Substitutions in a nanobody against an NleG effector

The target is a T3SS effector of the NleG family from Escherichia coli: RSTSKTPSYTKSVSWQHHPQSQESIQDKISQCKFPVSSGNFQCPPESIQCPITLERPEEGVFVKNSDSSAVCTLFDVDALSRVVNDGSVHPLTRAPITPSMIVKPEECKYDPARGSFIIKDS

The starting nanobody, numbered sequentially rather than by an antibody scheme, is: EVQLVESGGRLVRTGGSLRLSCAASGRTSSIKAAGWFRQAPGKEREVVAAINTSGGRTWHADFVKGRFTISRDNAKNTVYLQMNSLKPEDTAVYYCAAQFERYFLIGSISYWGQGTQVTVSS

In silico complex, binder last:
Amino acid sequence: RSTSKTPSYTKSVSWQHHPQSQESIQDKISQCKFPVSSGNFQCPPESIQCPITLERPEEGVFVKNSDSSAVCTLFDVDALSRVVNDGSVHPLTRAPITPSMIVKPEECKYDPARGSFIIKDS
Amino acid sequence: EVQLVESGGRLVRTGGSLRLSCAASGRTSSIKAAGWFRQAPGKEREVVAAINTSGGRTWHADFVKGRFTISRDNAKNTVYLQMNSLKPEDTAVYYCAAQFERYFLIGSISYWGQGTQVTVSS
Repeated sequence: RSTSKTPSYTKSVSWQHHPQSQESIQDKISQCKFPVSSGNFQCPPESIQCPITLERPEEGVFVKNSDSSAVCTLFDVDALSRVVNDGSVHPLTRAPITPSMIVKPEECKYDPARGSFIIKDS
Repeated sequence: EVQLVESGGRLVRTGGSLRLSCAASGRTSSIKAAGWFRQAPGKEREVVAAINTSGGRTWHADFVKGRFTISRDNAKNTVYLQMNSLKPEDTAVYYCAAQFERYFLIGSISYWGQGTQVTVSS
């Protein structure tokens, strides 16, 4: 009989997966990064730590915890670039990182009631 | 090679306190960062707290700030998680983790413990 039950390779369109989204994320990191100092924000010094390096970054960038979250996390730029190159999954939330999640320091403030950084109201 | 052994997980009531311990043995001088993760049934493993072994710097997830404190005993190669004001939502298996690289959370964690169950009842 001619019919086979063997799973066959279904030709998928390999060009649907492209690297431009990673480059777009890296572009946003470059646009939004800033030098971190102890006086940048009215917050405890321990709140300006990167959760990857466990240190205050010299250059930092804020990333929203997800597209829908008002909470943002400070990362060291070099550490975050490695995350993006390694698959672009947020280290704390496991959400996909998108360019819109990467925000400028002016868009963030420290919320002492929550103990975290949040997106300012417009 | 490093072995991590957690202890201290048990049943506690809401509002209670508990201290978890993670004893490291083997090539412990090579450990650069350590931390605690947790996993509730049906959920992905999430980072709770981390500590840098060289500088003693700590980081805590927002959902545990003010309640949980990670610490390290330099002489005992032991990492602790002091858990106060426990809630039913804290019920999970808690895992100790260690990494030879100071960039915690990037790539694969080098070593995991076996896990210790924490159950918080009403």

Every structure and binding outcome here is a computed prediction, and none comes from a measurement.

1. The starting design has no reliably modelled placement on the target, so the contacts of its A50 and W59 in CDR2 and G107 in CDR3 are unknown. Might a variant with A50L, W59Y and G107Y be expected to bind more poorly? Result: Yes, poorer binding is expected. The variant cannot be placed reliably either, so contacts offer no explanation. The starting design remains the current lead.

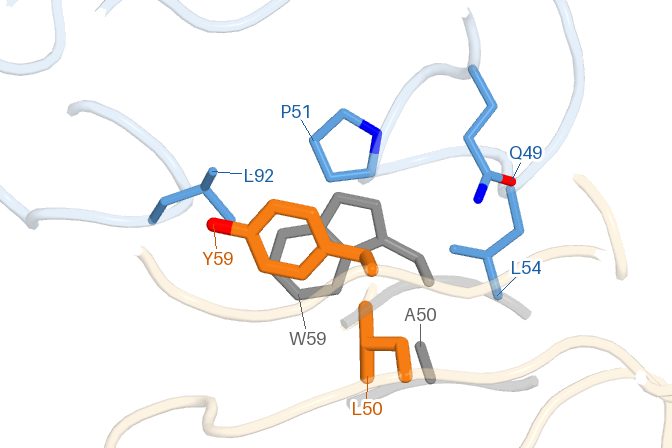
W59Y and A50L near target Q49, P51, L54 and L92, with old side chains gray, new ones orange and target residues blue. These views use one predicted model apiece and draw its polar contacts as dashes; some don't hold up in repeat predictions, and the text doesn't count them.

2. Binder A33, in CDR1, likewise has no known contacts. Does the A33I variant bind more tightly or more loosely than the current lead? Result: Far more tightly, by prediction, and A33I is carried forward. The nanobody now takes a defined position, with I33 against target T53. The larger, branched side chain probably fills space that alanine leaves empty.

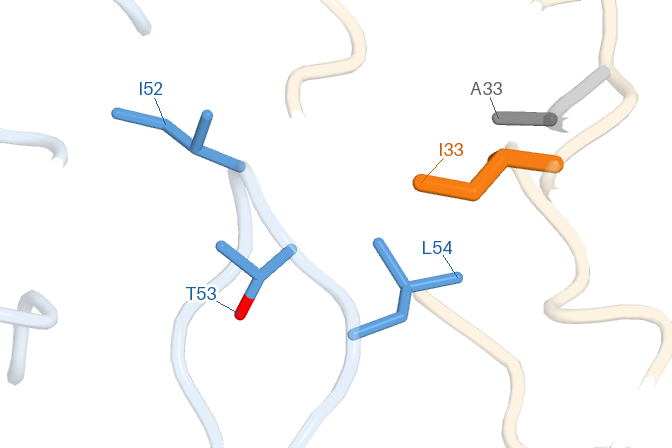
A33I beside target I52, T53 and L54.

3. Binder Y103, in CDR3, rests against target I52, T53, A79 and R82. What is the likely effect of Y103W? Result: Likely no real change, and tyrosine stays. Tryptophan keeps those contacts and adds target D78. Elsewhere, target R94 trades a salt bridge with binder E46 for a hydrogen bond to the backbone of binder R45. Either aromatic side chain seems able to cover this patch of loop and helix.

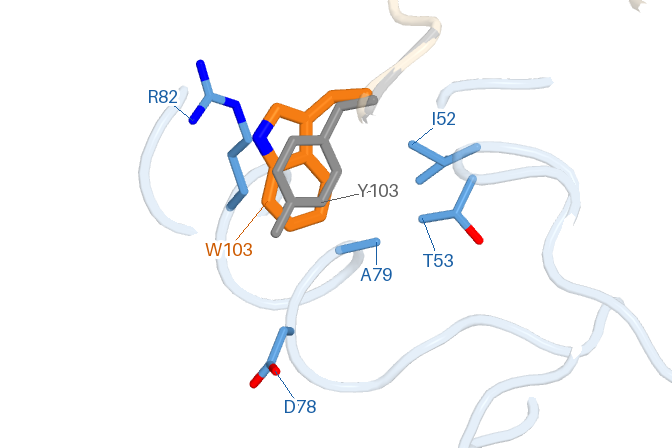
Y103W among target I52, T53, D78, A79 and R82.

4. Binder I33 sits against target T53. Would I33M be worth keeping? Result: No, predicted binding declines sharply. Methionine touches target T53 and L54, but binder A50 loses its contact with L54. A long, flexible chain may fit this space less well than compact isoleucine, even though both are nonpolar.

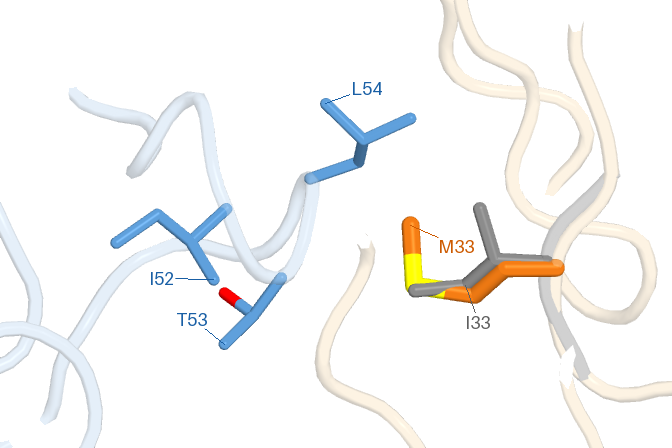
I33M near target I52, T53 and L54, with the old binder laid onto the new pose.

5. Binder R57, in CDR2, lies against target Q49 and hydrogen-bonds to it. Might R57F be expected to weaken binding? Result: No; binding should be similar, and the current lead stands. Phenylalanine gives up the hydrogen bond but contacts target E46, Q49 and L54, while the binder's own E46 loses its salt bridge to target R94. Broader packing may offset the lost polar interactions.

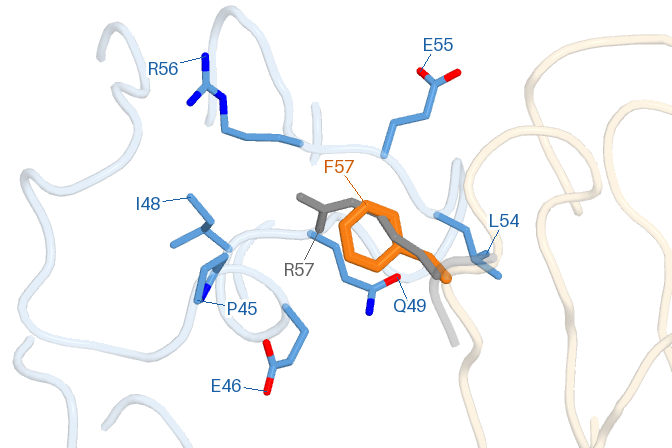
R57F with nearby target residues including E46, Q49 and L54.

6. Binder T53, in CDR2, makes no lasting contact with the target. In CDR3, F104 shares a backbone hydrogen bond with target I52, and L105 touches target I52 and V83. Do T53I, F104W and L105G together make binding tighter or looser? Result: Looser, according to the prediction. I53 stays uninvolved, W104 keeps the backbone bond, and G105 has no stable partner. Binder I106 picks up target I52 and R82, and binder R57 bonds to the backbone of target I48, but binder A50 and W59 lose target L54 and P51, respectively. Reduced packing or a more flexible CDR3 could be responsible, though no substitution can be singled out.

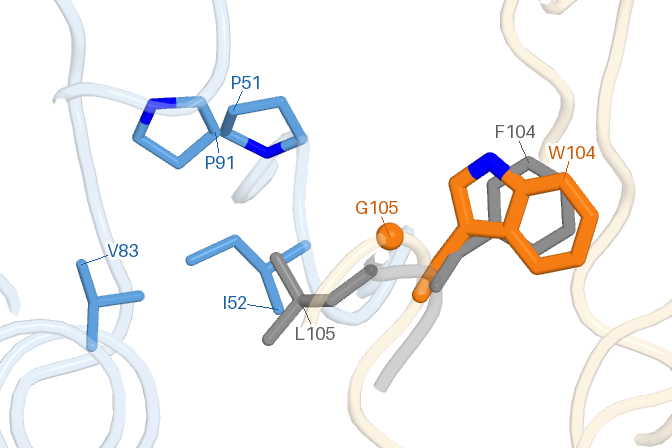
L105G and F104W near target P51, I52, V83 and P91.

7. Binder W59 covers target P51, L54 and L92. What is W59R likely to do? Result: A gain in binding is predicted, and this variant becomes the current lead. Arginine keeps P51 and L54, presumably through the nonpolar stretch of its side chain, but no longer reaches L92. The contacts do not explain the gain.

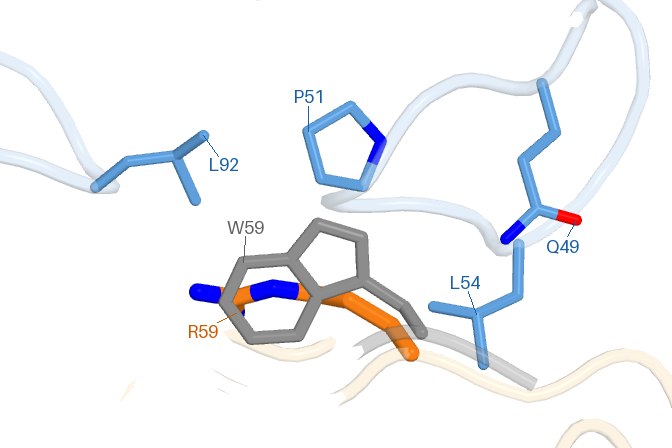
W59R beside target Q49, P51, L54 and L92.

8. In the current lead, binder L105 contacts target I52, V83 and P91. Would L105N be worth adopting? Result: Not especially; predicted binding hardly changes, so leucine stays. Asparagine only grazes V83, which binder Y103 now contacts. Binder N52 and R57 lose hydrogen bonds to target T53 and Q49, respectively. Leucine's packing appears dispensable, perhaps because Y103 takes over part of it.

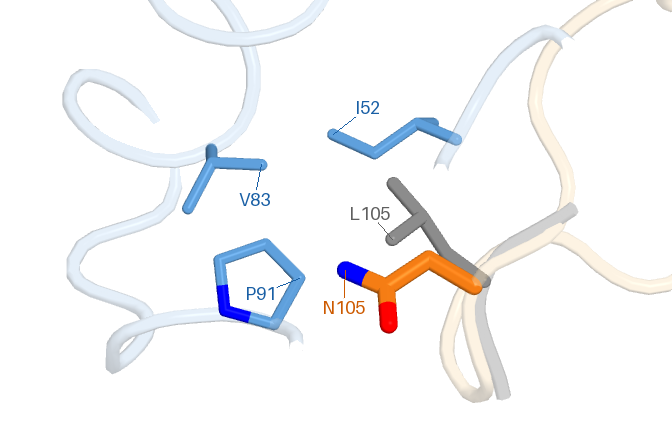
L105N near target I52, V83 and P91.

9. Binder I33 still rests on target T53. Might the I33H variant bind more poorly? Result: Yes, much poorer binding is expected. Histidine contacts target T53 and L54 and hydrogen-bonds to the T53 backbone. However, binder N52 loses its bonds to the backbone of both residues, and binder E44 loses its salt bridge to target R94. The polar ring probably disturbs the local fit at a cost that its new hydrogen bond cannot repay.

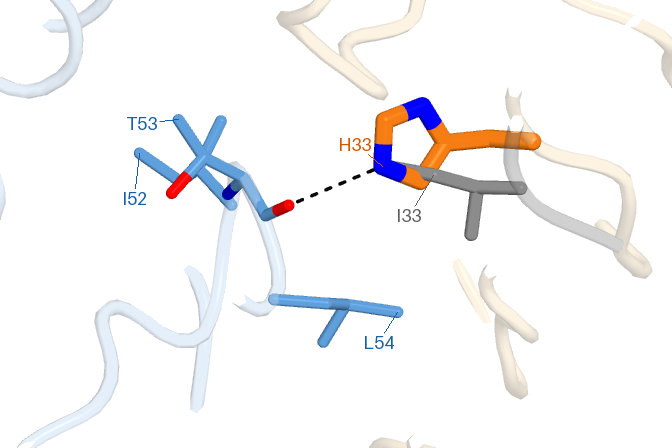
I33H beside target I52, T53 and L54.

10. Binder Y103 spans target I52, T53, A79 and R82. Is binding tighter or looser with Y103V? Result: Far looser, as modelled. Valine retains only I52 and R82. Binder N52 and R102 gain contacts with target E55, but N52 loses its bond to target T53, and binder R57 loses interactions with target Q49 and L54. Since tryptophan is tolerated, the likely problem is that valine is too small to cover the patch.

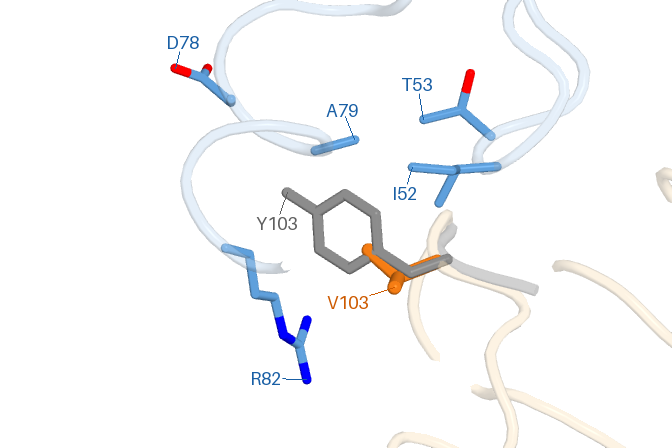
Y103V among target I52, T53, D78, A79 and R82.

11. Binder N52, in CDR2, hydrogen-bonds to the backbone of target T53 and L54 and leans on L54. Binder R59 touches target P51 and L54, and binder L105 touches target I52, V83 and P91. What is the likely effect of combining N52S, R59W and L105N? Result: A predicted gain in binding, and all three enter the current lead. S52 only brushes L54, the restored W59 regains target L92, and N105 rests on P91. Binder I33 adds target L54, and binder Y103 loses target T53 but hydrogen-bonds to the V83 backbone. Binder R102 loses a salt bridge to target D76 and settles against target E55. In variants 7 and 8, arginine is preferred at 59 and L105N is neutral, so the gain may come from N52S or from the combination; no variant separates the two.

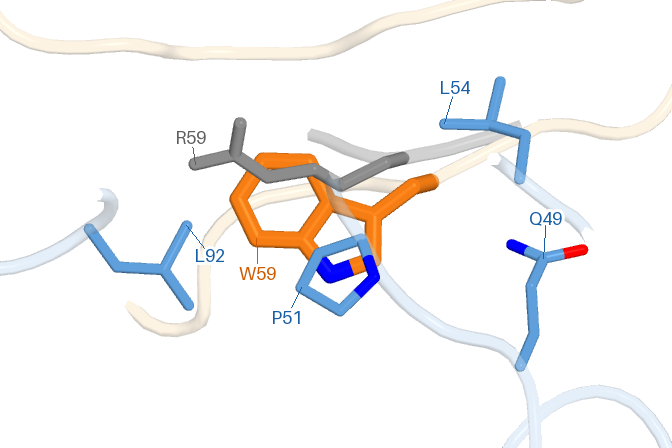
R59W beside target Q49, P51, L54 and L92.

12. Binder F104 lies against target I52, and their backbones share a hydrogen bond. Would F104P be worth keeping? Result: No, computed binding falls steeply, and the nanobody can no longer be placed with confidence. Proline lacks a backbone NH and restricts the shape of a loop, so it plausibly disrupts the pairing with I52. Loss of the aromatic ring may also contribute.

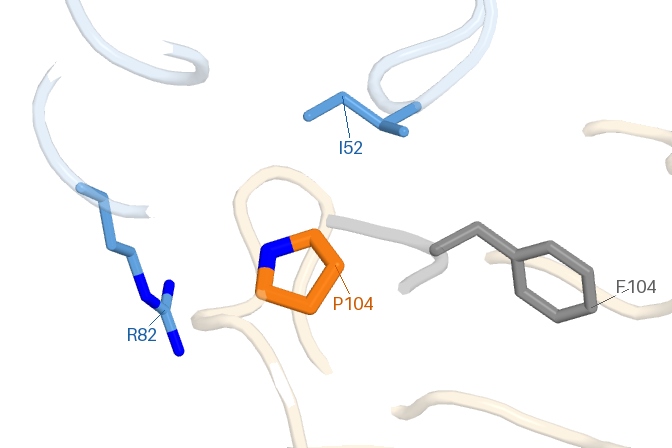
F104P near target I52 and R82, with the variant laid onto the earlier design's pose.

13. Binder I33 now touches both target T53 and L54. Should I33N be expected to weaken binding? Result: Yes, a large loss is predicted, leaving no dependable model of the complex. Asparagine is close to isoleucine in size but polar. Together with the alanine, methionine and histidine results, this suggests that both shape and nonpolar character matter here.

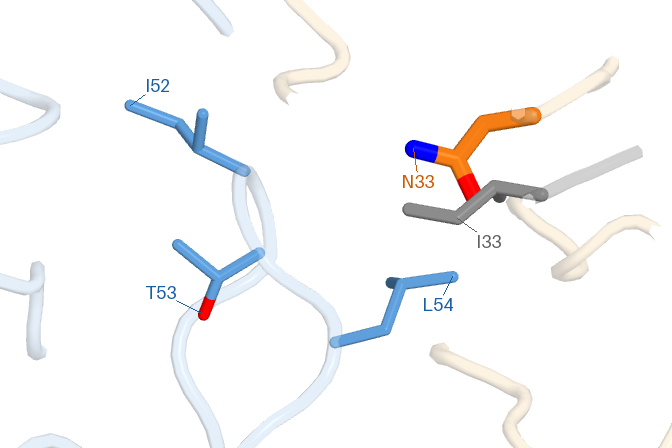
I33N beside target I52, T53 and L54.

14. Binder R102, in CDR3, hydrogen-bonds to the backbone of target T53 and lies along target E55, forming a salt bridge. Does R102T bind more tightly or more loosely than the current lead? Result: Neither; it is predicted to bind about as well, and arginine stays. Threonine makes only glancing contact with target I52, T53 and E55, while binder R57 comes against E55. The polar bonds of R102 seem to add little net benefit, or R57 may compensate.

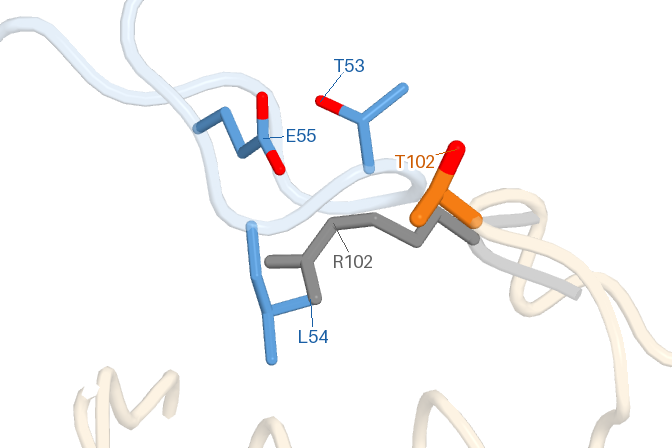
R102T near target T53, L54 and E55.

15. Binder Y103 contacts target I52, A79, R82 and V83 and hydrogen-bonds to the V83 backbone. What is the likely effect of Y103G? Result: A large loss in predicted binding, with the nanobody's position now uncertain. Glycine removes the whole side chain and loosens the backbone, which supports the inference that a large ring anchors CDR3 here.

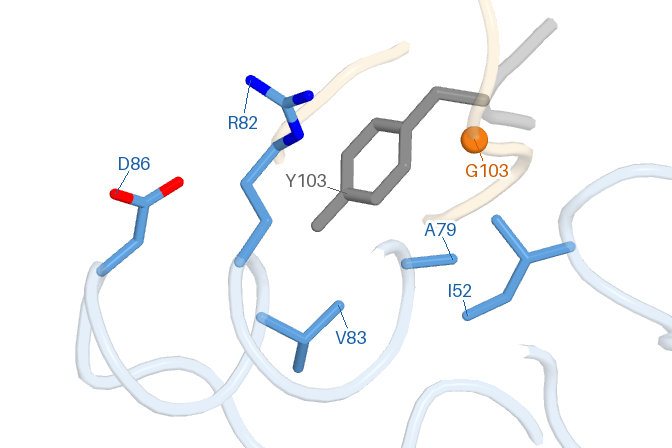
Y103G among target I52, A79, R82, V83 and D86.

16. Binder S52 skims target L54, binder R57 rests on that same leucine, and binder Y103 bridges target I52 and the helix bearing A79, R82 and V83. Would S52V, R57Y and Y103I be worth adopting together? Result: No, predicted binding declines greatly, and no trustworthy contacts can be assigned. Losing the ring at 103 would fit the valine and glycine results, but the other two substitutions may share responsibility.

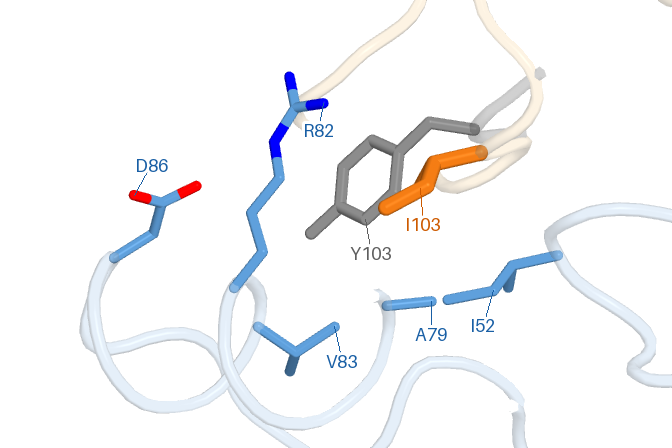
Y103I near target I52, A79, R82, V83 and D86, with the variant laid onto the earlier design's pose.

17. Binder R102 engages target E55 and the backbone of target T53. Might R102K be expected to bind more poorly? Result: Yes, far poorer binding is expected. The nanobody shifts, and lysine only grazes target I52 and T53. Binder E46 gains contact with target R94, and binder Y103 regains T53 but loses its bond to target V83. Binder I33 leaves target L54, and binder E101 loses its salt bridge to target R82. Keeping the charge is apparently not enough. The shift may account for the loss, but the contacts do not explain why lysine causes it when threonine is tolerated.

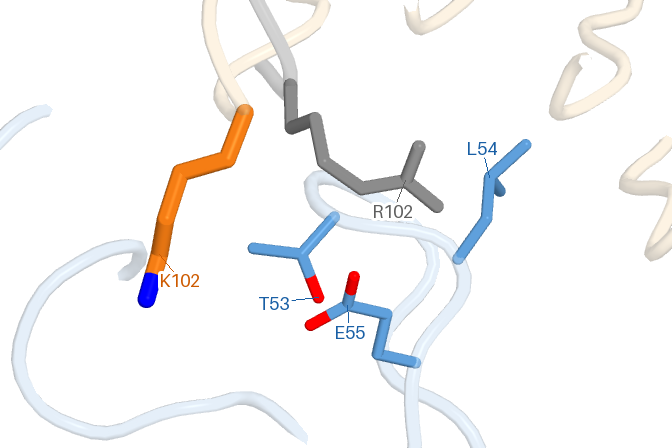
R102K near target T53, L54 and E55.

The best design is variant 11, which differs from the start by A33I, N52S and L105N and is predicted to bind far better, with a confidently modelled interface: EVQLVESGGRLVRTGGSLRLSCAASGRTSSIKIAGWFRQAPGKEREVVAAISTSGGRTWHADFVKGRFTISRDNAKNTVYLQMNSLKPEDTAVYYCAAQFERYFNIGSISYWGQGTQVTVSS

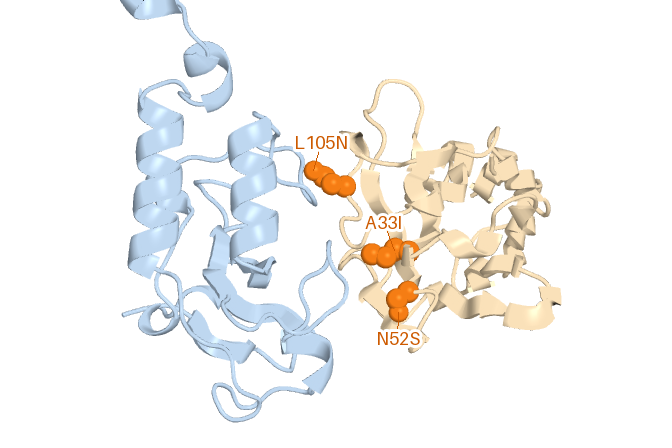
The final complex, with the target pale blue, the binder pale orange and side chains that differ from the start as orange spheres.

Against this target, the predictions favor a binder that grips the loop from P51 to E55 and reaches the neighboring helix. Three binder positions appear to carry the interface. Position 33 favors a branched, nonpolar isoleucine against target T53 and L54. Position 103 favors a large aromatic, tyrosine or tryptophan, across target I52, A79 and R82. Position 104, here phenylalanine, seems to need a backbone able to pair with target I52.

Around this core, binder V47, A50, R57 and W59 cover the nonpolar surface of target P51, L54 and L92, while binder E44 and E101 form salt bridges with target R94 and R82, respectively. Binder positions 57, 59 and 105 each accept chemically different residues, and 102 accepts arginine or threonine. The predictions argue against alanine, methionine, histidine or asparagine at 33, small side chains at 103, proline at 104 and lysine at 102.